# Side-chain replacements in a nanobody against a Dabb family protein

The target was a Dabb family protein from Actinomycetes.

Target sequence: MFRHVVMFKLVETTTAVQKEALLAGLSRLPGQINQIRSFSVGLDARLAEGNFDVVVMVDFDTADDYVDYAAHPAHREFVTNCVLPVLATRSAVQYAFDR

Starting nanobody, numbered sequentially along the chain: QVQLVESGGGSVQAGGSLRLSCVASGDINDNWIRGWFRQAPGKEREGVAALFPSEGFTYYADSVKGRFTVSLDNAKNTVYLQMNSLKPEDTALYYCAARPFERRLNTLRVDERYWGQGTQVTVSA

A model of the two together, with the target as the first chain:
């Protein structure tokens, strides 16, 4: 198993429409990209100062499946249309694990 | 826990039609993502169609768009794939898939797919 975790901090001017577009785009990726084994999204609860706004966790069978995911046209379109317009900061970590 | 059983496969000449069915049983709910995949000899399994009931969204591979239609009958827990204008290139083992999906106000989760055993579709020239 291989896990990719990414956090987004959104620009302060992000509109409700743009947030909805981000969440809708995320919800569609598992149907467009077969390499995604499991997928979860969380919005920050705002209980501490300095938190990021959104977390995405994606599990794959292998690291090579992550590479295919990152290069997939649907992922690239999602990033271009839904992420980049609202992105202030991105941080990520990824690791192999046993099930 | 969850079982998926495909039916409706068979042989047909190019230009013909087939309708595949997938009956689901077990601990499955109406919001789960339903899908059809296929694997031709010597090729990797590819996604054909997906249906997101809670989102009201469908997806089709470019190679089948306009020819295939996915639908869901919740009362029967059955997913259909209507395949029209069939081509020899559509010859494959067709798999039904169901995928846990949950969207709440602040969270989204999609889990691993459950798979059927597959049903053969053969399209002759």
């Amino acid at each position: 198993m291989f896990r990719h975790v990414v956090m987004f901090k959104l620009v302060e001017t992000t509109t409700a429409v743009q947030k909805e577009a981000l969440l809708a785009g995320l919800s569609r990726l598992p149907g467009q990209i077969n390499q995604i084994r499991s997928f979860s999204v969380g919005l920050d609860a705002r209980l501490a100062e300095g938190n990021f706004d959104v977390v995405v966790m994606v599990d794959f069978d292998t690291a090579d499946d992550y590479v295919d995911y990152a290069a997939h046209p649907a992922h690239r379109e999602f990033v271009t249309n839904c992420v980049l317009p609202v992105l202030a900061t991105r941080s990520a970590v990824q690791y192999a694990f046993d099930r | 826990q969850v079982q998926l059983v495909e039916s409706g496969g068979g042989s047909v000449q190019a230009g013909g039609s087939l309708r595949l069915s997938c009956v689901a049983s077990g601990d499955i709910n109406d919001n789960w993502i339903r899908g059809w995949f296929r694997q031709a000899p010597g090729k990797e399994r590819e996604g054909v169609a997906a249906l997101f009931p809670s989102e009201g969204f469908t997806y089709y591979a470019d190679s089948v768009k306009g020819r295939f239609t996915v639908s869901l009958d919740n009362a029967k827990n059955t997913v259909y794939l209507q395949m029209n204008s069939l081509k020899p290139e559509d010859t494959a083992l067709y798999y039904c898939a169901a995928r846990p999906f949950e969207r709440r106000l602040n969270t989204l989760r999609v889990d691993e797919r459950y798979w059927g055993q597959g049903t053969q579709v053969t399209v002759s020239a």

All structures and binding effects described here were predicted by computation, and none was measured experimentally.

## R103L and L108M

The first candidate combined R103L and L108M in CDR3 and was far inferior by the score to the starting design, which remained the reference. In that design, Arg103 formed a salt bridge with target Glu20. Leu108 packed against target Leu26, Ser27, Phe39 and Val41, and shared a backbone hydrogen bond with Val41.

The candidate had no reliably predicted binding position. Leucine cannot form the salt bridge, and the longer, more flexible methionine may have fitted the hydrophobic patch poorly, but the two effects could not be separated.

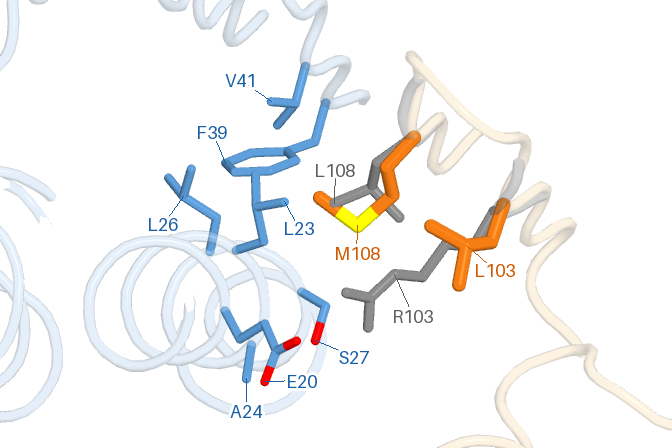
Replacements L108M and R103L near target Glu20, Leu26, Phe39 and Val41, with old side chains in gray, new ones in orange and target residues in blue. Each close-up shows one of several predicted models, with close polar atoms joined by dashes; the text goes by what most predictions agree on, which may be fewer bonds.

## F57Q and D111Q

With F57Q in CDR2 and D111Q in CDR3, the score was essentially unchanged, and the reference was kept. Phe57 had packed against target Arg28, which Gln57 only grazed. Position 111 made marginal contact with target Arg37 and Ser38 as either aspartate or glutamine. Unless the replacements offset each other, neither the aromatic ring nor the negative charge contributed much.

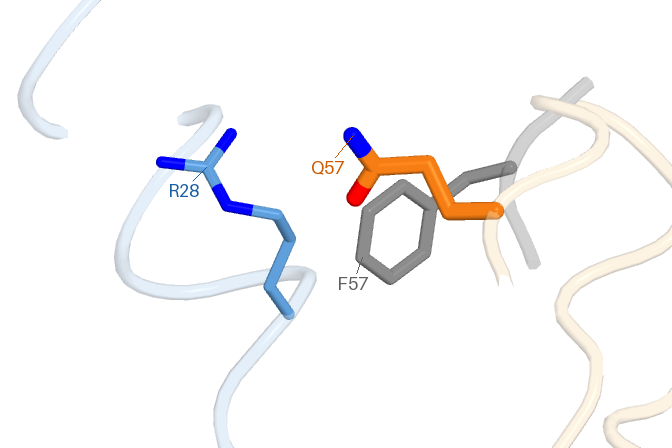
The F57Q replacement beside target Arg28.

## L108I and D111G

The CDR3 pair L108I and D111G was superior by the score and became the reference. Ile108 kept the backbone hydrogen bond to target Val41 and the packing against Ser27 and Val41, but lacked the leucine's contacts with Leu26 and Phe39. Gly111 brushed only target Arg37, where the aspartate had also reached Ser38.

The smaller set of contacts did not explain the gain. Isoleucine, branched at its β-carbon, favors an extended backbone and may have supported pairing with the target strand, while glycine may have relieved strain in the loop.

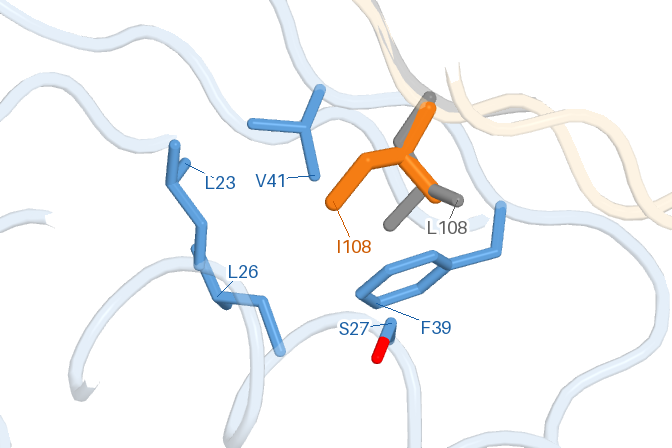
The L108I replacement among target Leu23, Leu26, Ser27, Phe39 and Val41.

## F57D and Y59W

Introducing F57D and Y59W into CDR2 gave a candidate far superior by the score, and both were carried forward. Asp57 retained the packing against target Arg28 and added a salt bridge to it. Trp59 lay against target Gln32, as the tyrosine had, but offered a larger ring system. Charge pairing and a broader aromatic surface were both plausible contributors, although neither was tested alone.

Elsewhere, binder Arg99 gained packing against target Ile36, and Ile108 lost its contact with target Ser27. Binder Glu55 now touched Ser27 and lay close to the like charge of target Glu20.

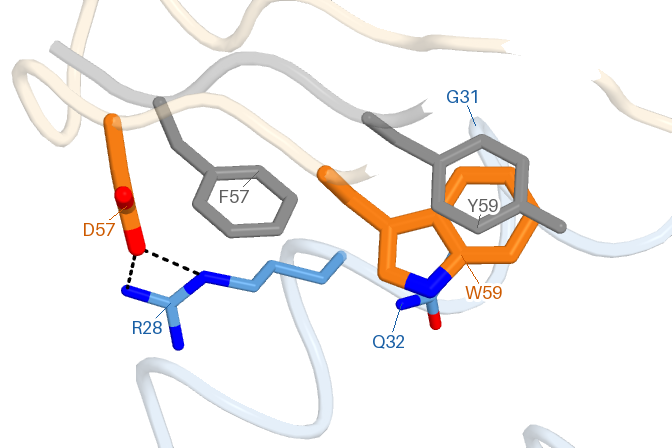
Replacements F57D and Y59W facing target Arg28, Gly31 and Gln32.

## P100K

The single CDR3 replacement P100K was inferior by the score and was discarded. Neither proline nor lysine made persistent contact with the target, yet binder Glu55 lost its packing against target Ser27, and binder Glu112 its packing against target Arg37. The effect was therefore probably indirect: proline restricts the backbone and may have held CDR3 in a shape suited to the interface.

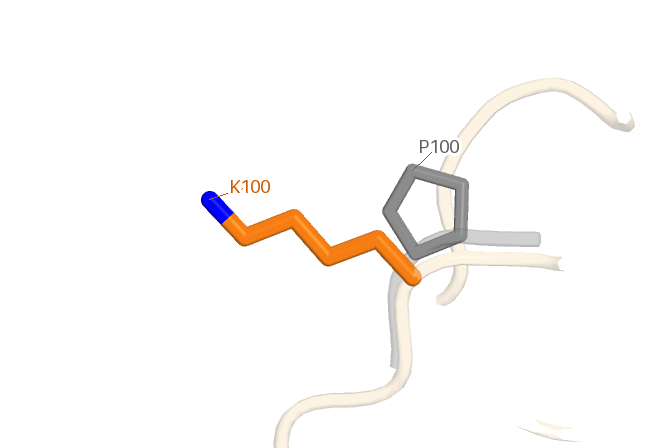
The P100K replacement, with no target residue near enough to be drawn.

## I33S and I108M

When I33S in CDR1 was combined with I108M in CDR3, the result was much inferior by the score, and the reference stood. Binder Ile33 had only skirted target Ser27, Pro30 and Gly31. Ile108 had packed against target Leu23 and Val41 while hydrogen bonding to the Val41 backbone.

No dependable arrangement of the complex emerged. This was the second such result with Met108, which suggested a poor fit for methionine, although the small, polar Ser33 could also have weakened the packing between the binder's loops.

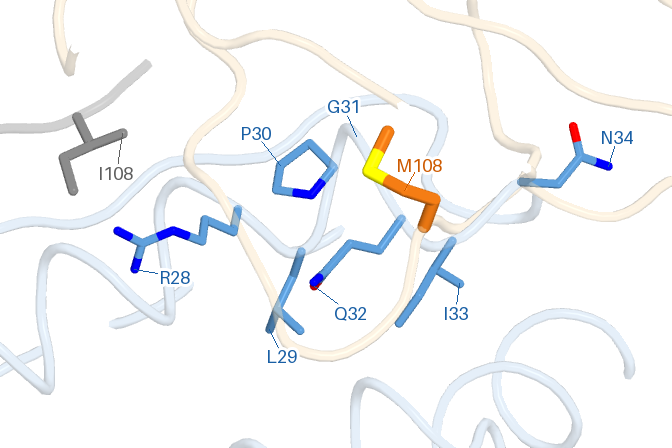
The I108M replacement, with the candidate laid onto the reference pose and target Arg28 through Asn34 drawn.

## T107P and E112I

The score placed the candidate bearing T107P and E112I, both in CDR3, as far inferior, and it was set aside. Thr107 had made only slight contact with target Val41, whereas Glu112 had packed against target Arg37 and formed a salt bridge with it. The new complex could not be modelled with confidence.

Isoleucine removed the charge that complemented Arg37. Proline lacks an amide hydrogen and may have distorted the segment paired with the target strand. Either could have accounted for the result.

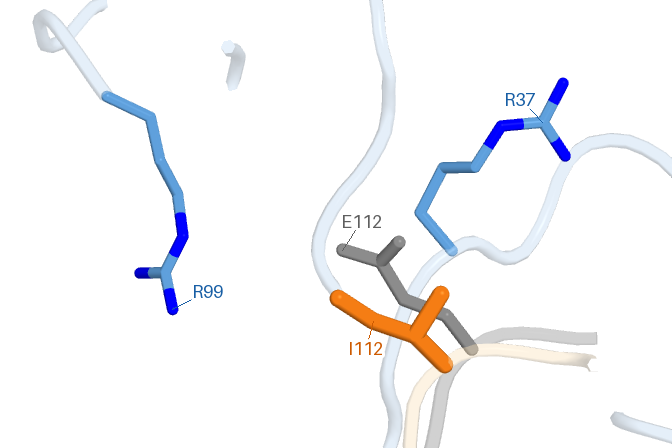
The E112I replacement beside target Arg37 and Arg99.

## D57T and R103K

D57T in CDR2 together with R103K in CDR3 was comparable to the reference by the score and was not adopted. Asp57 had formed a salt bridge with target Arg28, and Arg103 another with target Glu20, but neither Thr57 nor Lys103 held a lasting contact.

Binder Glu55, however, moved away from target Glu20 and Ser27 to pack against Arg28 and form its own salt bridge there. This substitute pairing, with relief of the like-charge approach, may have compensated for the losses.

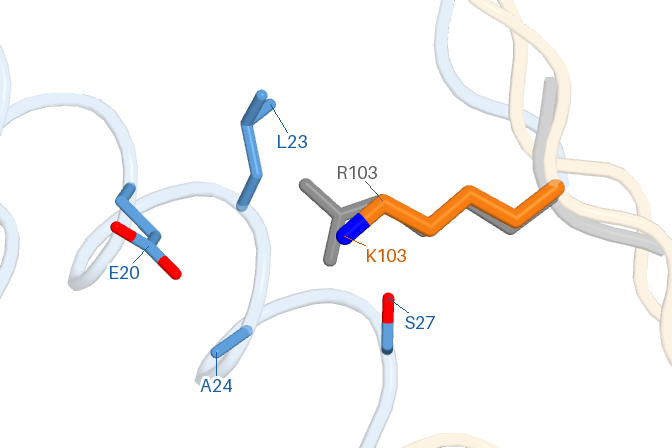
The R103K replacement near target Glu20, Leu23, Ala24 and Ser27.

## F101S and I108W

A candidate with F101S and I108W in CDR3 proved markedly inferior by the score and was dropped. Ser101 lost the phenylalanine's packing against target Ser27. Trp108 kept the backbone bond to target Val41 and spread across Leu26, Ser27, Pro30, Phe39 and Val41, where isoleucine had packed against Leu23 and Val41.

Binder Arg109 gained contact with target Ser40, but the salt bridge from Arg103 to target Glu20 disappeared, as did packing between binder Arg99 and target Ile36. The bulky indole may have displaced its neighbors, or the loop may have needed Phe101. Wider contact at position 108 did not ensure stronger predicted binding.

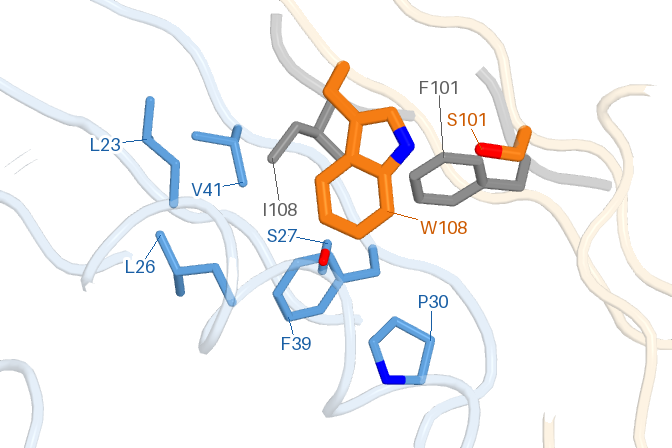
Replacements I108W and F101S near target Leu23, Leu26, Ser27, Pro30, Phe39 and Val41.

## D57F and R113Y

Combining D57F in CDR2 with R113Y in CDR3 left the design far inferior by the score, so neither was retained. Phe57 still packed against target Arg28 but could not form the salt bridge. Arg113 had hydrogen bonded to the backbone of target Pro30, Ile33 and Asn34, of which Tyr113 reached only Pro30. Contact with target Ser27 passed from binder Glu55 to Ile108.

A guanidinium group can donate hydrogen bonds to several carbonyls at once, which a tyrosine hydroxyl cannot. This probably mattered, although the salt bridge was lost too, and Glu55 did not replace it this time.

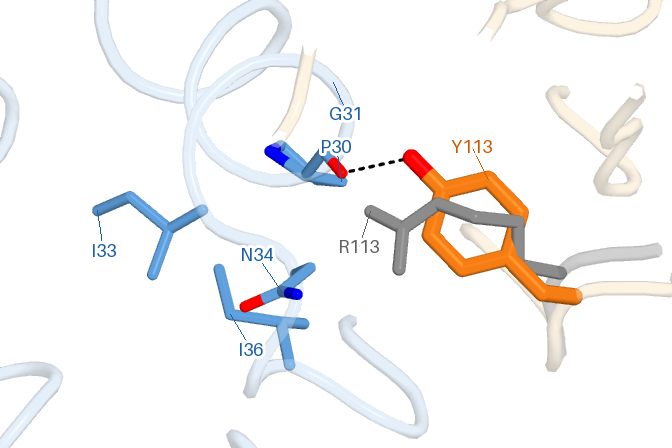
The R113Y replacement beside target Pro30, Gly31, Ile33, Asn34 and Ile36.

## V110I

V110I, made alone in CDR3, was inferior by the score and was not kept. Like valine, Ile110 packed against target Pro30 and Phe39 and shared a backbone hydrogen bond with Phe39. It also reached target Ser27, while binder Glu55 lost contact with that residue. That one extra carbon was unfavorable suggested that valine already filled the available space.

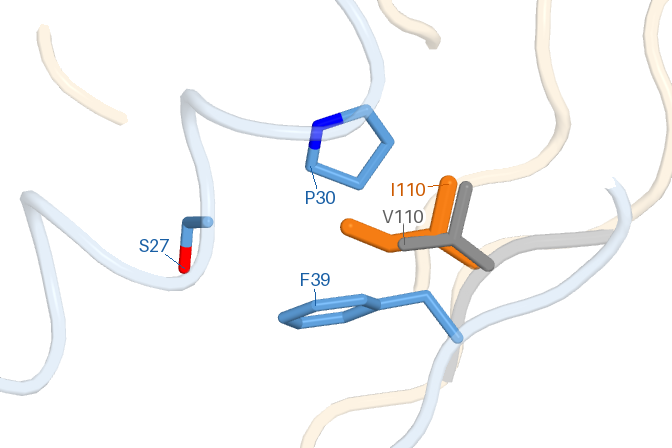
The V110I replacement against target Ser27, Pro30 and Phe39.

## I108K and V110L

By the score, the CDR3 combination of I108K and V110L was greatly inferior, and the reference was unchanged. Ile108 had packed against target Leu23 and Val41, and Val110 against target Pro30 and Phe39, each also pairing with the strand's backbone. The candidate's placement on the target was uncertain. Lysine would have brought a charge into a hydrophobic patch, and leucine may have crowded position 110, as isoleucine appeared to do.

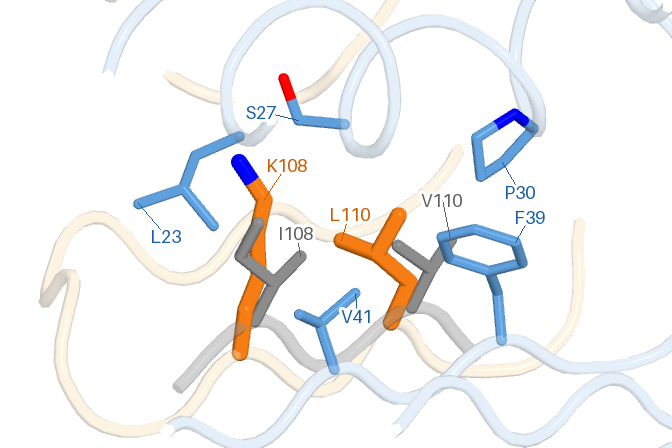
Replacements I108K and V110L near target Leu23, Ser27, Pro30, Phe39 and Val41.

## E55L

The lone CDR2 replacement E55L was superior by the score and gave the next reference. Glu55 had touched target Ser27 and sat near the negative charge of target Glu20. Leu55 instead packed against Ala24 and Arg28 on the same helix, while binder Arg99 lost its packing against target Ile36. The gain plausibly came from removing the repulsion and setting a nonpolar side chain against the alanine and the aliphatic part of the arginine.

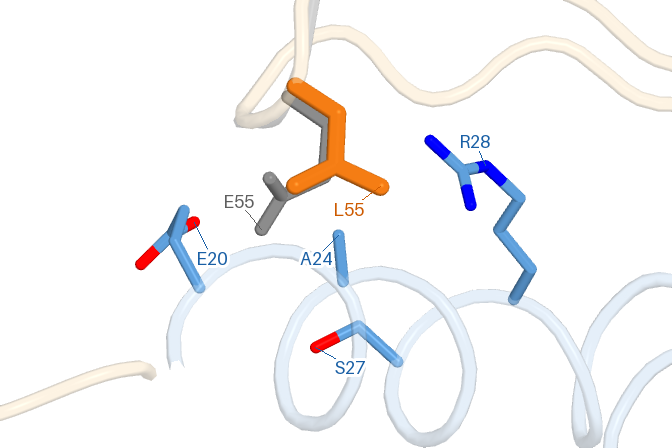
The E55L replacement near target Glu20, Ala24, Ser27 and Arg28.

## F52W and G111D

Pairing F52W in CDR2 with G111D in CDR3 produced a candidate far inferior by the score, which was not pursued. Trp52 kept the phenylalanine's packing against target Arg28 and Gly31, added Gln32, and hydrogen bonded to the Ser27 backbone. Asp111, like glycine, scarcely met target Arg37.

Binder Arg99 and Ile108 gained packing against target Ile36 and Leu23, respectively, and binder Asp62 was no longer close to the like charge of target Glu77. However, Leu55 lost both its contacts. The larger ring may have pushed Leu55 off the helix, although restoring Asp111 could also have been costly.

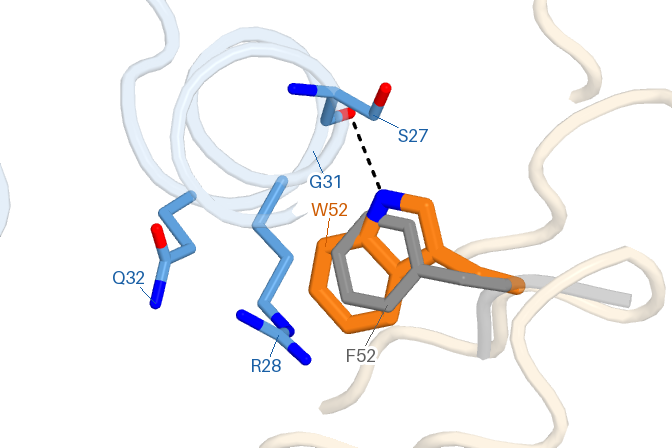
The F52W replacement beside target Ser27, Arg28, Gly31 and Gln32.

## N106F

N106F in CDR3 made no appreciable difference to the score, and asparagine was retained. Both residues formed a backbone hydrogen bond with target Leu43. Phe106 added packing against that leucine, and binder Glu44 gained a hydrogen bond to target Gln35. The position seemed to contribute mainly through its backbone.

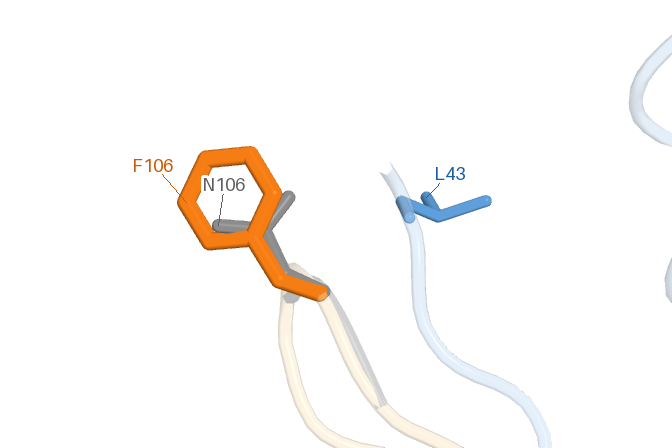
The N106F replacement next to target Leu43.

## R109L

With R109L in CDR3, the candidate was roughly level with the reference by the score and did not displace it. Arginine and leucine alike made only glancing contact with target Phe39 and Ser40. Side chains alternate direction along a strand, so this one probably pointed away from the patch occupied by binder residues 108 and 110.

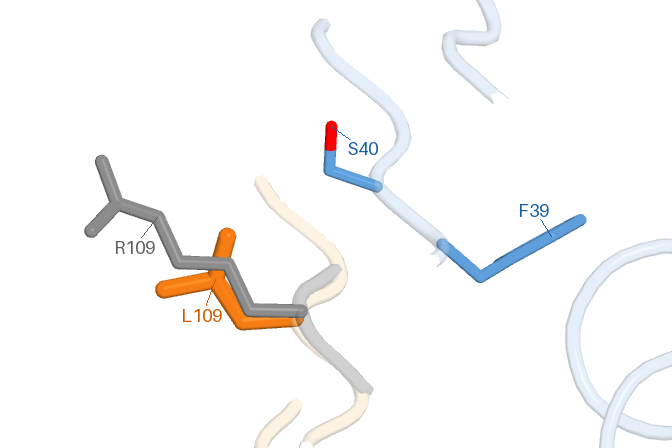
The R109L replacement near target Phe39 and Ser40.

## The final design and the target's preferences

The best design carried E55L, F57D, Y59W, L108I and D111G. It was far superior to the starting nanobody by the score, and its interface was predicted with confidence.

Final sequence: QVQLVESGGGSVQAGGSLRLSCVASGDINDNWIRGWFRQAPGKEREGVAALFPSLGDTWYADSVKGRFTVSLDNAKNTVYLQMNSLKPEDTALYYCAARPFERRLNTIRVGERYWGQGTQVTVSA

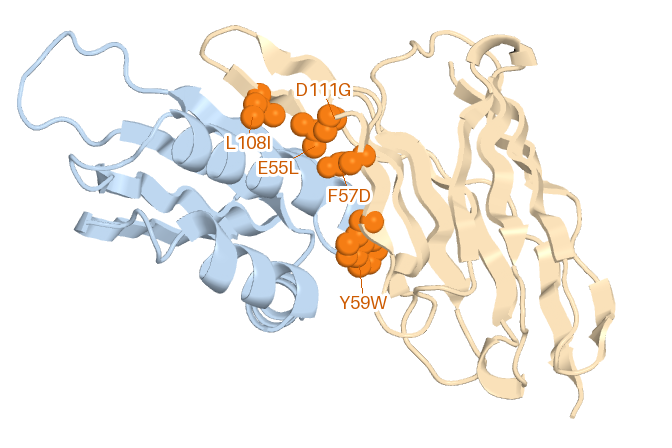
The whole final complex, with the target in pale blue, the binder in pale orange and side chains that differ from the start as orange spheres.

The predictions favored a CDR3 that paired its backbone with target Leu43, Val41 and Phe39 through binder positions 106, 108 and 110. Compact, branched hydrophobic residues suited this surface, with isoleucine at 108 and valine at 110. Side chains at 106 and 109 appeared more tolerant.

Around this segment, the favored design placed binder Glu112 against target Arg37 and Arg99, and used its own Arg99 and Arg113 to hydrogen bond to the target backbone between Pro30 and Arg37. Binder Arg103 paired with target Glu20, though this bridge was dispensable in one candidate. Along the helix, the predictions favored nonpolar Leu55, an acidic partner for target Arg28, and aromatic Phe52, Trp59 and Phe101 against target Gly31, Gln32 and Ser27, respectively.

The clearest features to avoid, each tested alone, were an acid at binder position 55 near target Glu20, extra bulk at 110, and lysine in place of Pro100. On the weaker evidence of paired replacements, the predictions also disfavored methionine, tryptophan or lysine at 108, tryptophan at 52, proline at 107, and the loss of Glu112 or Arg113.